Side-chain choices for a minibinder against a DUF2812 protein

The starting design was a 78-residue helical minibinder, modelled against a DUF2812 domain-containing protein from Bacillaceae, possibly one domain of a longer chain.

Target sequence: MRQTKYMMSGGLAFSEDKDMEKLRQFSLKGWHVSGFKFMGYTLKKGQSADYIYSIDYRSLNEEETEEYFDFFSSAGWTHIASEEECHLFRASKGRFTMAF

Starting binder: SNMSDREADRRLAEALRRHGVEPALQEEIAASLAAVAAEPGWLDRLLDVVDSFSGKLSPEAVEEIKDILREYIESQRQ

A model of the two together, with the target as the first chain:
């Protein structure tokens, strides 16, 4: 059975950089973010990995979506989840260093 | 359309700020809502969390926060 977990965001003073670092620390312990949730994020159990996480803000129509995700994928960023204009990505640290 | 998790978070934060809720109390409320969100049946319990803070909030703040949560809960049950 696949285990899930909830990670609370850094509170009402939205602290995106701190949230992304917390998601990285959870991935080092084998807990990988799977989506946005009320007041936080859902995580799923997997193999420990050093992932770097980031959010890009972009309003997309249906015609733009494939090109947008292809662009990030070509730069080494895997799309994890989206809500509205918020798009969460991850990249493997140390495989190929790319700035986000 | 439906109210997303991120939209609900934003509206709750703005409402607490507009009502002058002290930052420490804002964090306490957020933490209590988040703790419930980790449990099964959490949607039904969100309004109860707000009621547990009614002694520390103005009636106007309580009502606005509850209105946001009711709208969110309805959007999640569809």
């Amino acid at each position: 059975m696949r285990q899930t977990k909830y990670m609370m965001s850094g509170g009402l003073a939205f602290s995106e950089d701190k949230d992304m670092e917390k998601l990285r620390q959870f991935s080092l312990k084998g807990w990988h973010v799977s989506g946005f949730k009320f007041m936080g994020y859902t995580l799923k159990k997997g193999q420990s990995a050093d992932y770097i996480y980031s959010i890009d803000y972009r309003s997309l129509n249906e015609e733009e979506t494939e090109e947008y995700f292809d662009f990030f994928s070509s730069a080494g960023w895997t799309h994890i989840a989206s809500e509205e204009e918020c798009h969460l990505f991850r990249a493997s640290k140390g495989r190929f260093t790319m700035a986000f | 359309s439906n109210m997303s998790d991120r939209e609900a978070d934003r509206r709750l934060a703005e409402a607490l700020r507009r009502h002058g809720v002290e930052p420490a109390l804002q964090e306490e409320i957020a933490a209590s809502l988040a703790a419930v969100a980790a449990e099964p049946g959490w949607l039904d319990r969100l309004l109860d969390v707000v009621d547990s803070f009614s002694g520390k909030l103005s009636p106007e703040a309580v009502e606005e926060i509850k209105d946001i949560l009711r709208e969110y809960i309805e959007s999640q049950r569809q």

The binder surrounded the target's loop residue Phe38 with side chains from all four helices: Asp5, Ala8, Leu12, Leu33, Trp42, Leu46, Leu69 and Tyr72. Its Ser4, Asp5, Arg6 and Arg10 met the target's acidic Glu83 and Glu84, while alanines on helix 2 rested against the target's Tyr6 and Met8. Every structure and binding outcome here was a prediction, with no experimental measurement behind it. Each round mutated the parent, the best binder so far.

Round 1 put isoleucine in place of Arg6 and methionine in place of Asp9, and predicted affinity fell. In helix 1, Arg6 had lain against the target's Phe36 and Glu83, and Asp9 had hydrogen-bonded to the backbone of target Met39. Neither replacement offered comparable polar chemistry, but the variant could not be placed reliably, and the two effects were inseparable.

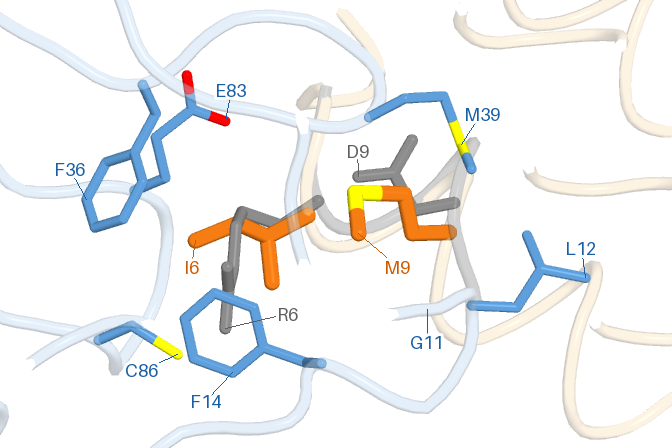
Isoleucine for Arg6 and methionine for Asp9 near target Phe36, Met39 and Glu83, with old side chains gray, new ones orange and target residues blue. In every panel, a dashed line is a polar contact in that particular model; the description keeps to bonds found in a majority of the models.

Round 2, glutamate in place of Asp5, was disfavored by the calculation. Asp5 had hydrogen-bonded to the target's Phe38 backbone while sitting near the like charge of Glu83. Glutamate kept that charge and added length, perhaps spoiling the fit, though no dependable model emerged.

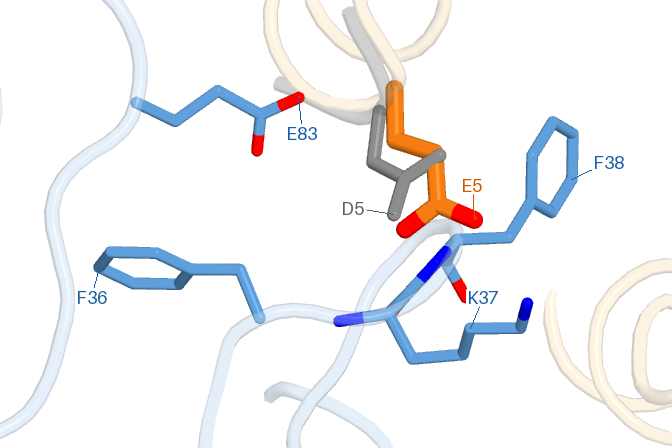
Glutamate for Asp5 beside target Lys37, Phe38 and Glu83.

With alanine in place of Arg6, round 3 ranked worse, and its binding mode was uncertain. A methyl group presumably could replace neither arginine's reach along target Phe36 nor its positive charge near Glu83.

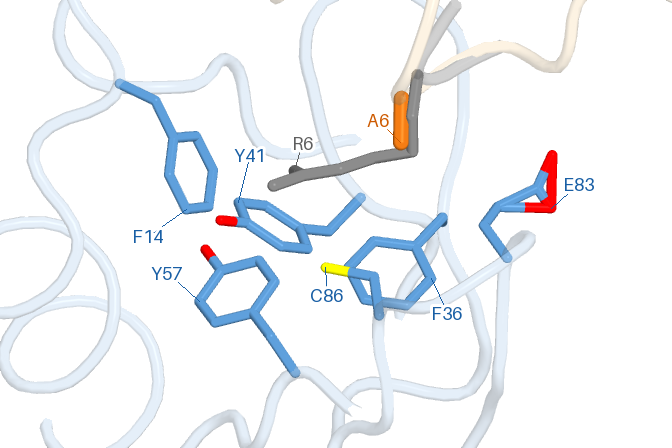
Alanine for Arg6 near target Phe36, Tyr57 and Glu83.

Glutamine in place of Glu7 left predicted affinity about unchanged in round 4. It removed a like charge near target Glu84 but hardly reached that residue. Elsewhere, the binder's Ser4, Asp5 and Ala38 lost some packing, possibly offsetting any relief.

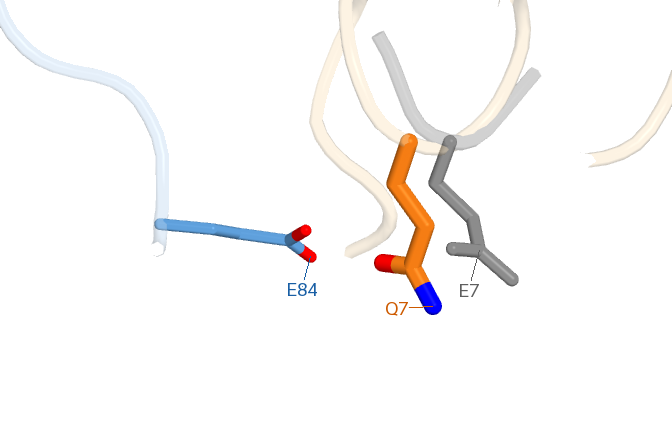
Glutamine for Glu7 beside target Glu84.

Round 5 combined glutamate in place of Leu16 with asparagine in place of Leu33, and came out far behind in the prediction. Leu16 had only grazed the target's Leu12, whereas Leu33, on helix 2, had pressed against Phe38. No reliable complex resulted; polar groups in these greasy surroundings may have harmed the interface or the binder's own core.

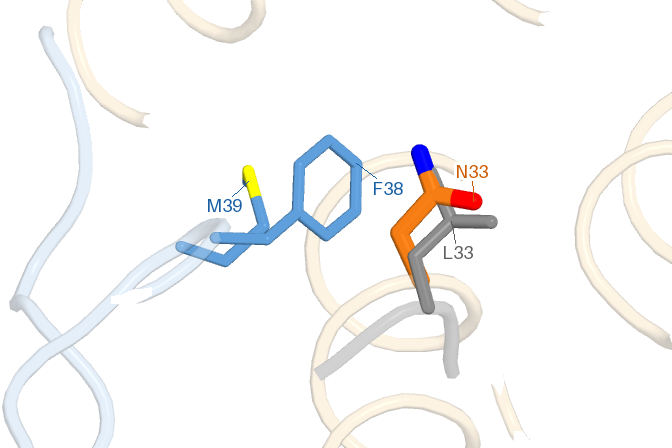
Asparagine for Leu33 near target Phe38 and Met39.

Round 6 tried histidine in place of Leu33, and the calculation disfavored it. The binder's placement became uncertain. Histidine's polar ring was probably a poorer neighbor for target Phe38 than leucine's hydrocarbon.

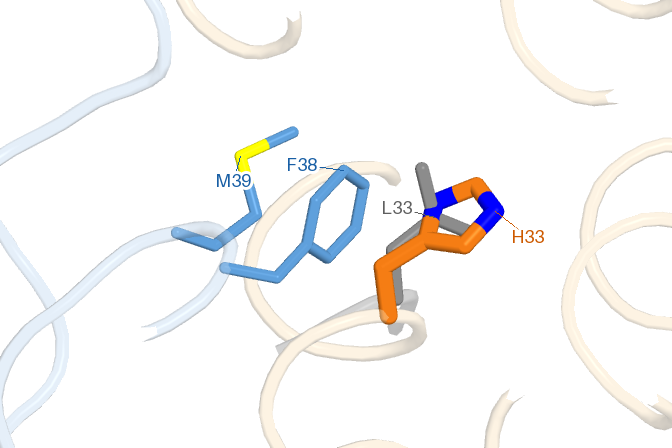
Histidine for Leu33 near target Phe38 and Met39.

In round 7, arginine in place of Ser4 and tryptophan in place of Tyr72 ranked far worse. Ser4, just before helix 1, had hydrogen-bonded to target Glu84, and Tyr72, on helix 4, had bordered Phe38. Either larger residue might have crowded its site, but there was no trustworthy structure to check.

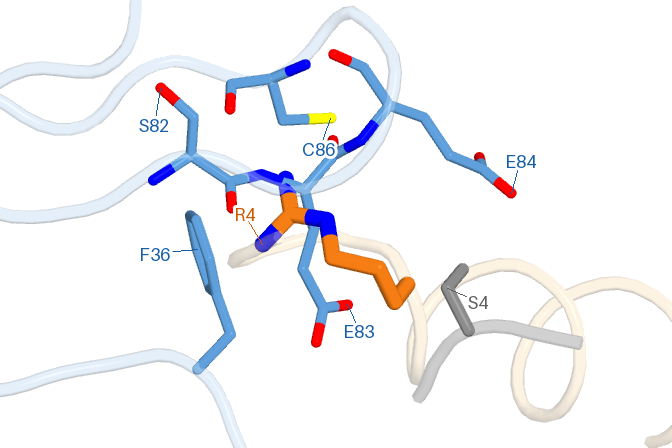
Arginine for Ser4 near target Glu83 and Glu84, with the variant laid onto the parent's pose.

Round 8 introduced phenylalanine in place of Leu33 and tyrosine in place of Trp42, and predicted affinity rose. Phe33 kept the contact with target Phe38 and also reached Met39. Tyr42, on helix 3, covered the target's Lys37 and Phe38 as tryptophan had. The larger nonpolar ring at 33 plausibly filled the space better, although neither mutation was tested alone. Both passed into the new parent.

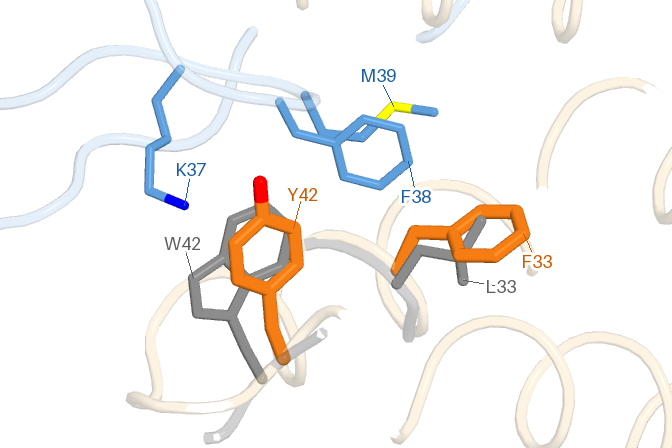
Phenylalanine for Leu33 and tyrosine for Trp42 around target Lys37, Phe38 and Met39.

Glutamate in place of Ala8, in round 9, was strongly disfavored by the calculation. Ala8 had sat directly against target Phe38. The variant lacked a credible docked position, consistent with a snug nonpolar site that could not accommodate a larger, charged group.

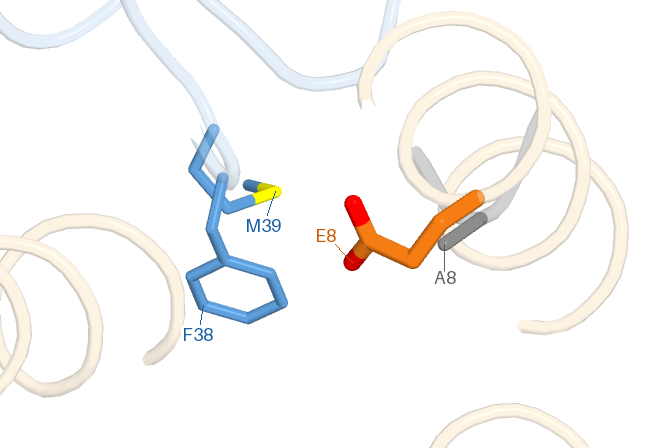
Glutamate for Ala8 near target Phe38 and Met39.

Round 10 placed isoleucine in place of Ala37 and ranked worse. Alanine had touched the target's Tyr6; isoleucine also reached Lys37, Phe38 and Met39. However, binder Ala38 lost target Tyr6, and binder Tyr42 lost Phe38. The added bulk seemed to gain contacts at its neighbors' expense.

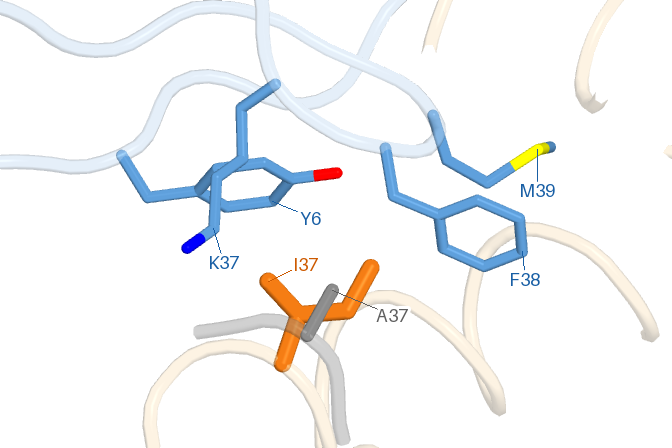
Isoleucine for Ala37 among target Tyr6, Lys37, Phe38 and Met39.

For round 11, lysine in place of Glu7, the prediction stayed about level. Reversing the charge might have attracted target Glu84, but lysine only brushed it and formed no salt bridge.

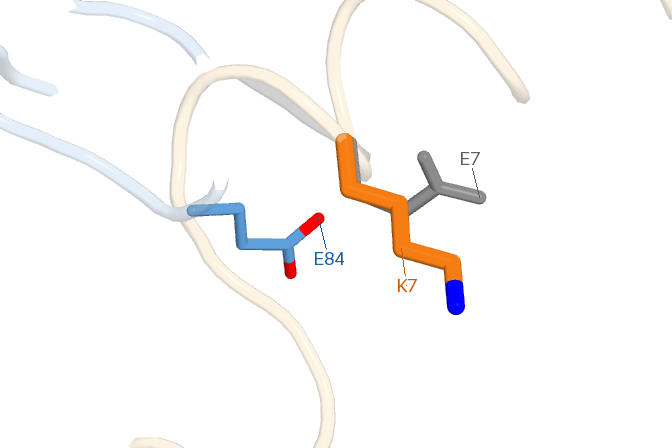
Lysine for Glu7 beside target Glu84.

Round 12, glycine in place of Glu7, came out ahead in the prediction and was carried forward. Glycine removed the like charge and made almost no contact with target Glu84. Glutamine and lysine had removed that charge too without benefit, so the contacts did not explain the gain.

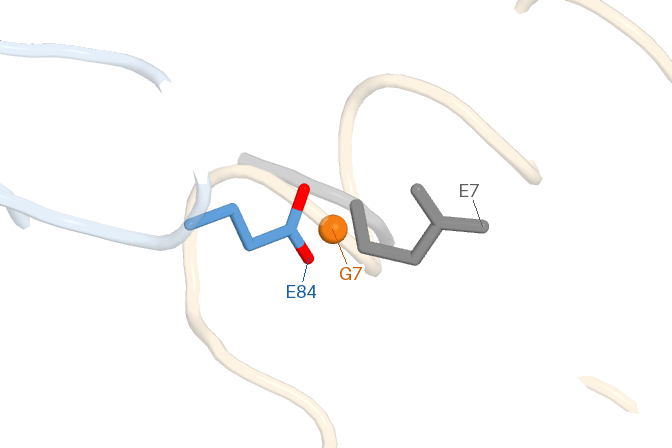
Glycine for Glu7 beside target Glu84.

Round 13 paired isoleucine in place of Ala37 with valine in place of Leu69, and ranked about the same as the parent. Ile37 again spread onto the target's Lys37, Phe38 and Met39, while the shorter Val69, on helix 4, lost Phe38. Binder Arg6 traded a hydrogen bond with target Tyr57, present in this parent, for bonds to the Lys37 and Gly40 backbone. Binder Phe33 and Tyr42 lost some packing. Gains and losses may have cancelled, and the parent was retained.

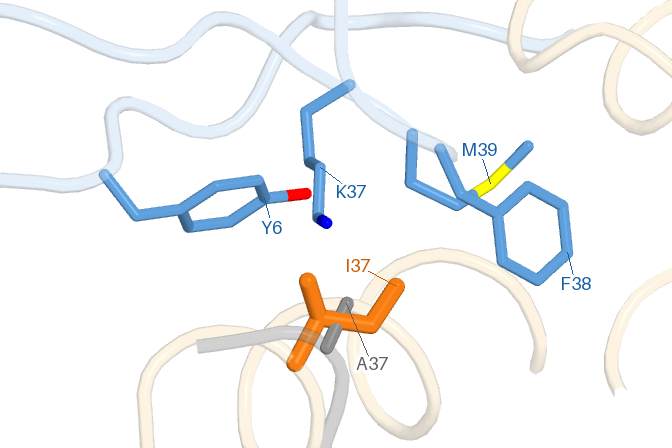
Isoleucine for Ala37 against target Tyr6, Lys37, Phe38 and Met39.

With arginine in place of Ala13 and phenylalanine in place of Tyr42, predicted affinity fell sharply in round 14. Ala13, in helix 1, had rested on target Leu12; arginine instead met Gly11 and hydrogen-bonded to the Ser9 backbone. Phe42 contacted target Lys37 and Phe38. Meanwhile, binder Asp9 lost its bond to the Met39 backbone and binder Ala30 left target Leu12. The long arginine may have shifted the binder, but the missing tyrosine hydroxyl could also have mattered.

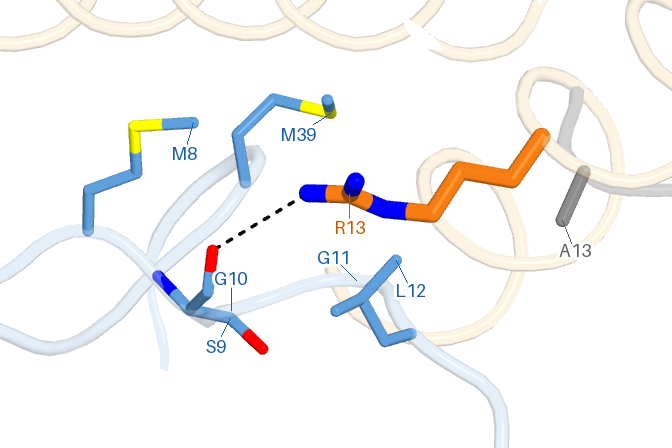
Arginine for Ala13 near target Ser9, Gly11 and Leu12.

Round 15 used tyrosine in place of Arg6 and came out behind in the prediction. The ring lay against the target's Tyr57 and the stretch from Glu83 to Cys86, hydrogen-bonding to Glu85. It gave up arginine's packing on Phe36 and hydrogen bond to Tyr57. Like isoleucine and alanine, it lacked the positive charge that probably suited this acidic region.

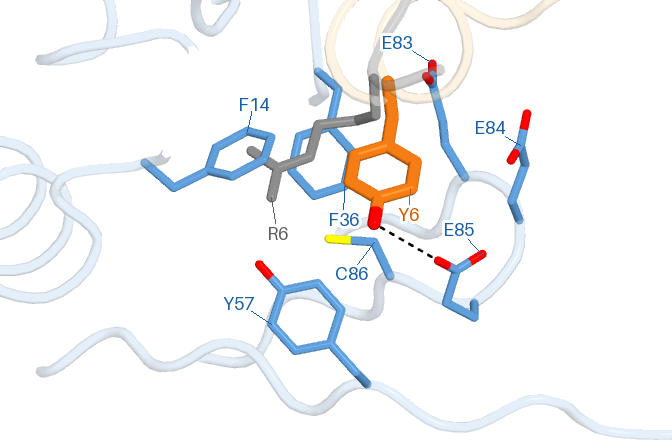
Tyrosine for Arg6 among target Phe36, Tyr57 and Glu83 through Cys86.

Asparagine in place of Asp5 was favored by the calculation in round 16 and joined the parent. Aspartate had faced the like charge of target Glu83. Asparagine, similar in size but neutral and able to donate hydrogen bonds, bonded to Glu83 and to the backbone of target Phe36 and Phe38. Repulsion had apparently become attraction, outweighing binder Phe33's lost contact with Met39. This also fit the result with glutamate, which had kept the charge.

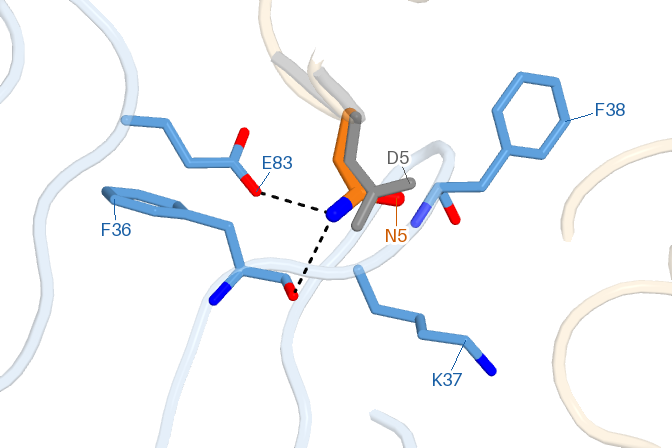
Asparagine for Asp5 among target Phe36, Lys37, Phe38 and Glu83.

In round 17, threonine in place of Asp9 ranked worse. Threonine preserved both the packing on target Met39 and the hydrogen bond to its backbone, while binder Arg6 gained Cys86 and Phe33 regained Met39. The contacts gave no clear reason for the decline.

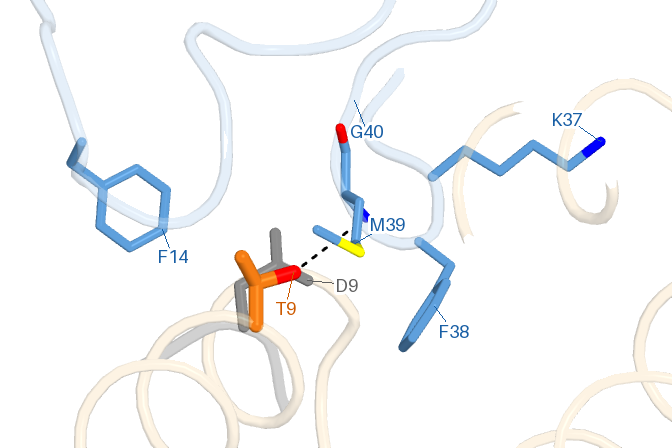
Threonine for Asp9 near target Phe38, Met39 and Gly40.

The best design was therefore that of round 16, carrying Asn5, Gly7, Phe33 and Tyr42. It ranked far better than the start in the prediction, with a confidently modelled interface.

Final binder: SNMSNRGADRRLAEALRRHGVEPALQEEIAASFAAVAAEPGYLDRLLDVVDSFSGKLSPEAVEEIKDILREYIESQRQ

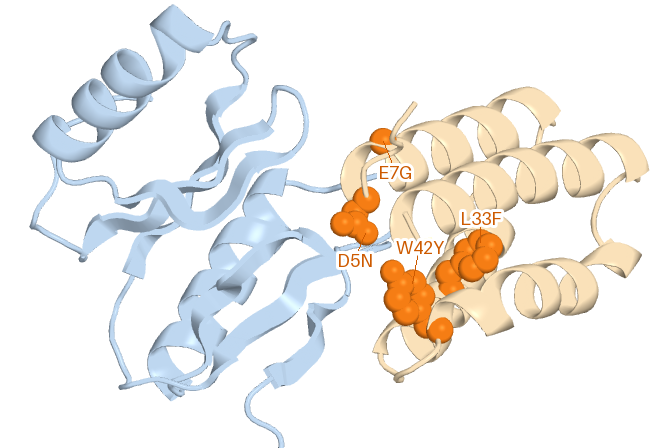
The final complex, with the target pale blue, the binder pale orange and side chains that differ from the start as orange spheres.

Overall, the predictions favored a close, largely nonpolar enclosure for target Phe38. It came from the binder's small Ala8, its leucines at 12, 46 and 69, and the aromatic Phe33, Tyr42 and Tyr72. Small residues at binder positions 13 and 37 appeared to suit the target's Leu12 and Tyr6.

On the polar side, the calculation favored a short, neutral hydrogen-bond donor at binder position 5, arginine at 6 beside target Phe36, Tyr57 and Glu83, and aspartate at 9 against the Met39 backbone. Binder Ser4 and Arg10 held target Glu84 through a hydrogen bond and a salt bridge, and glycine was preferred at 7 for unclear reasons. The predictions argued against negative charge at binder positions 5 and 8, polar residues at 33, and added bulk that gained contacts by displacing existing ones.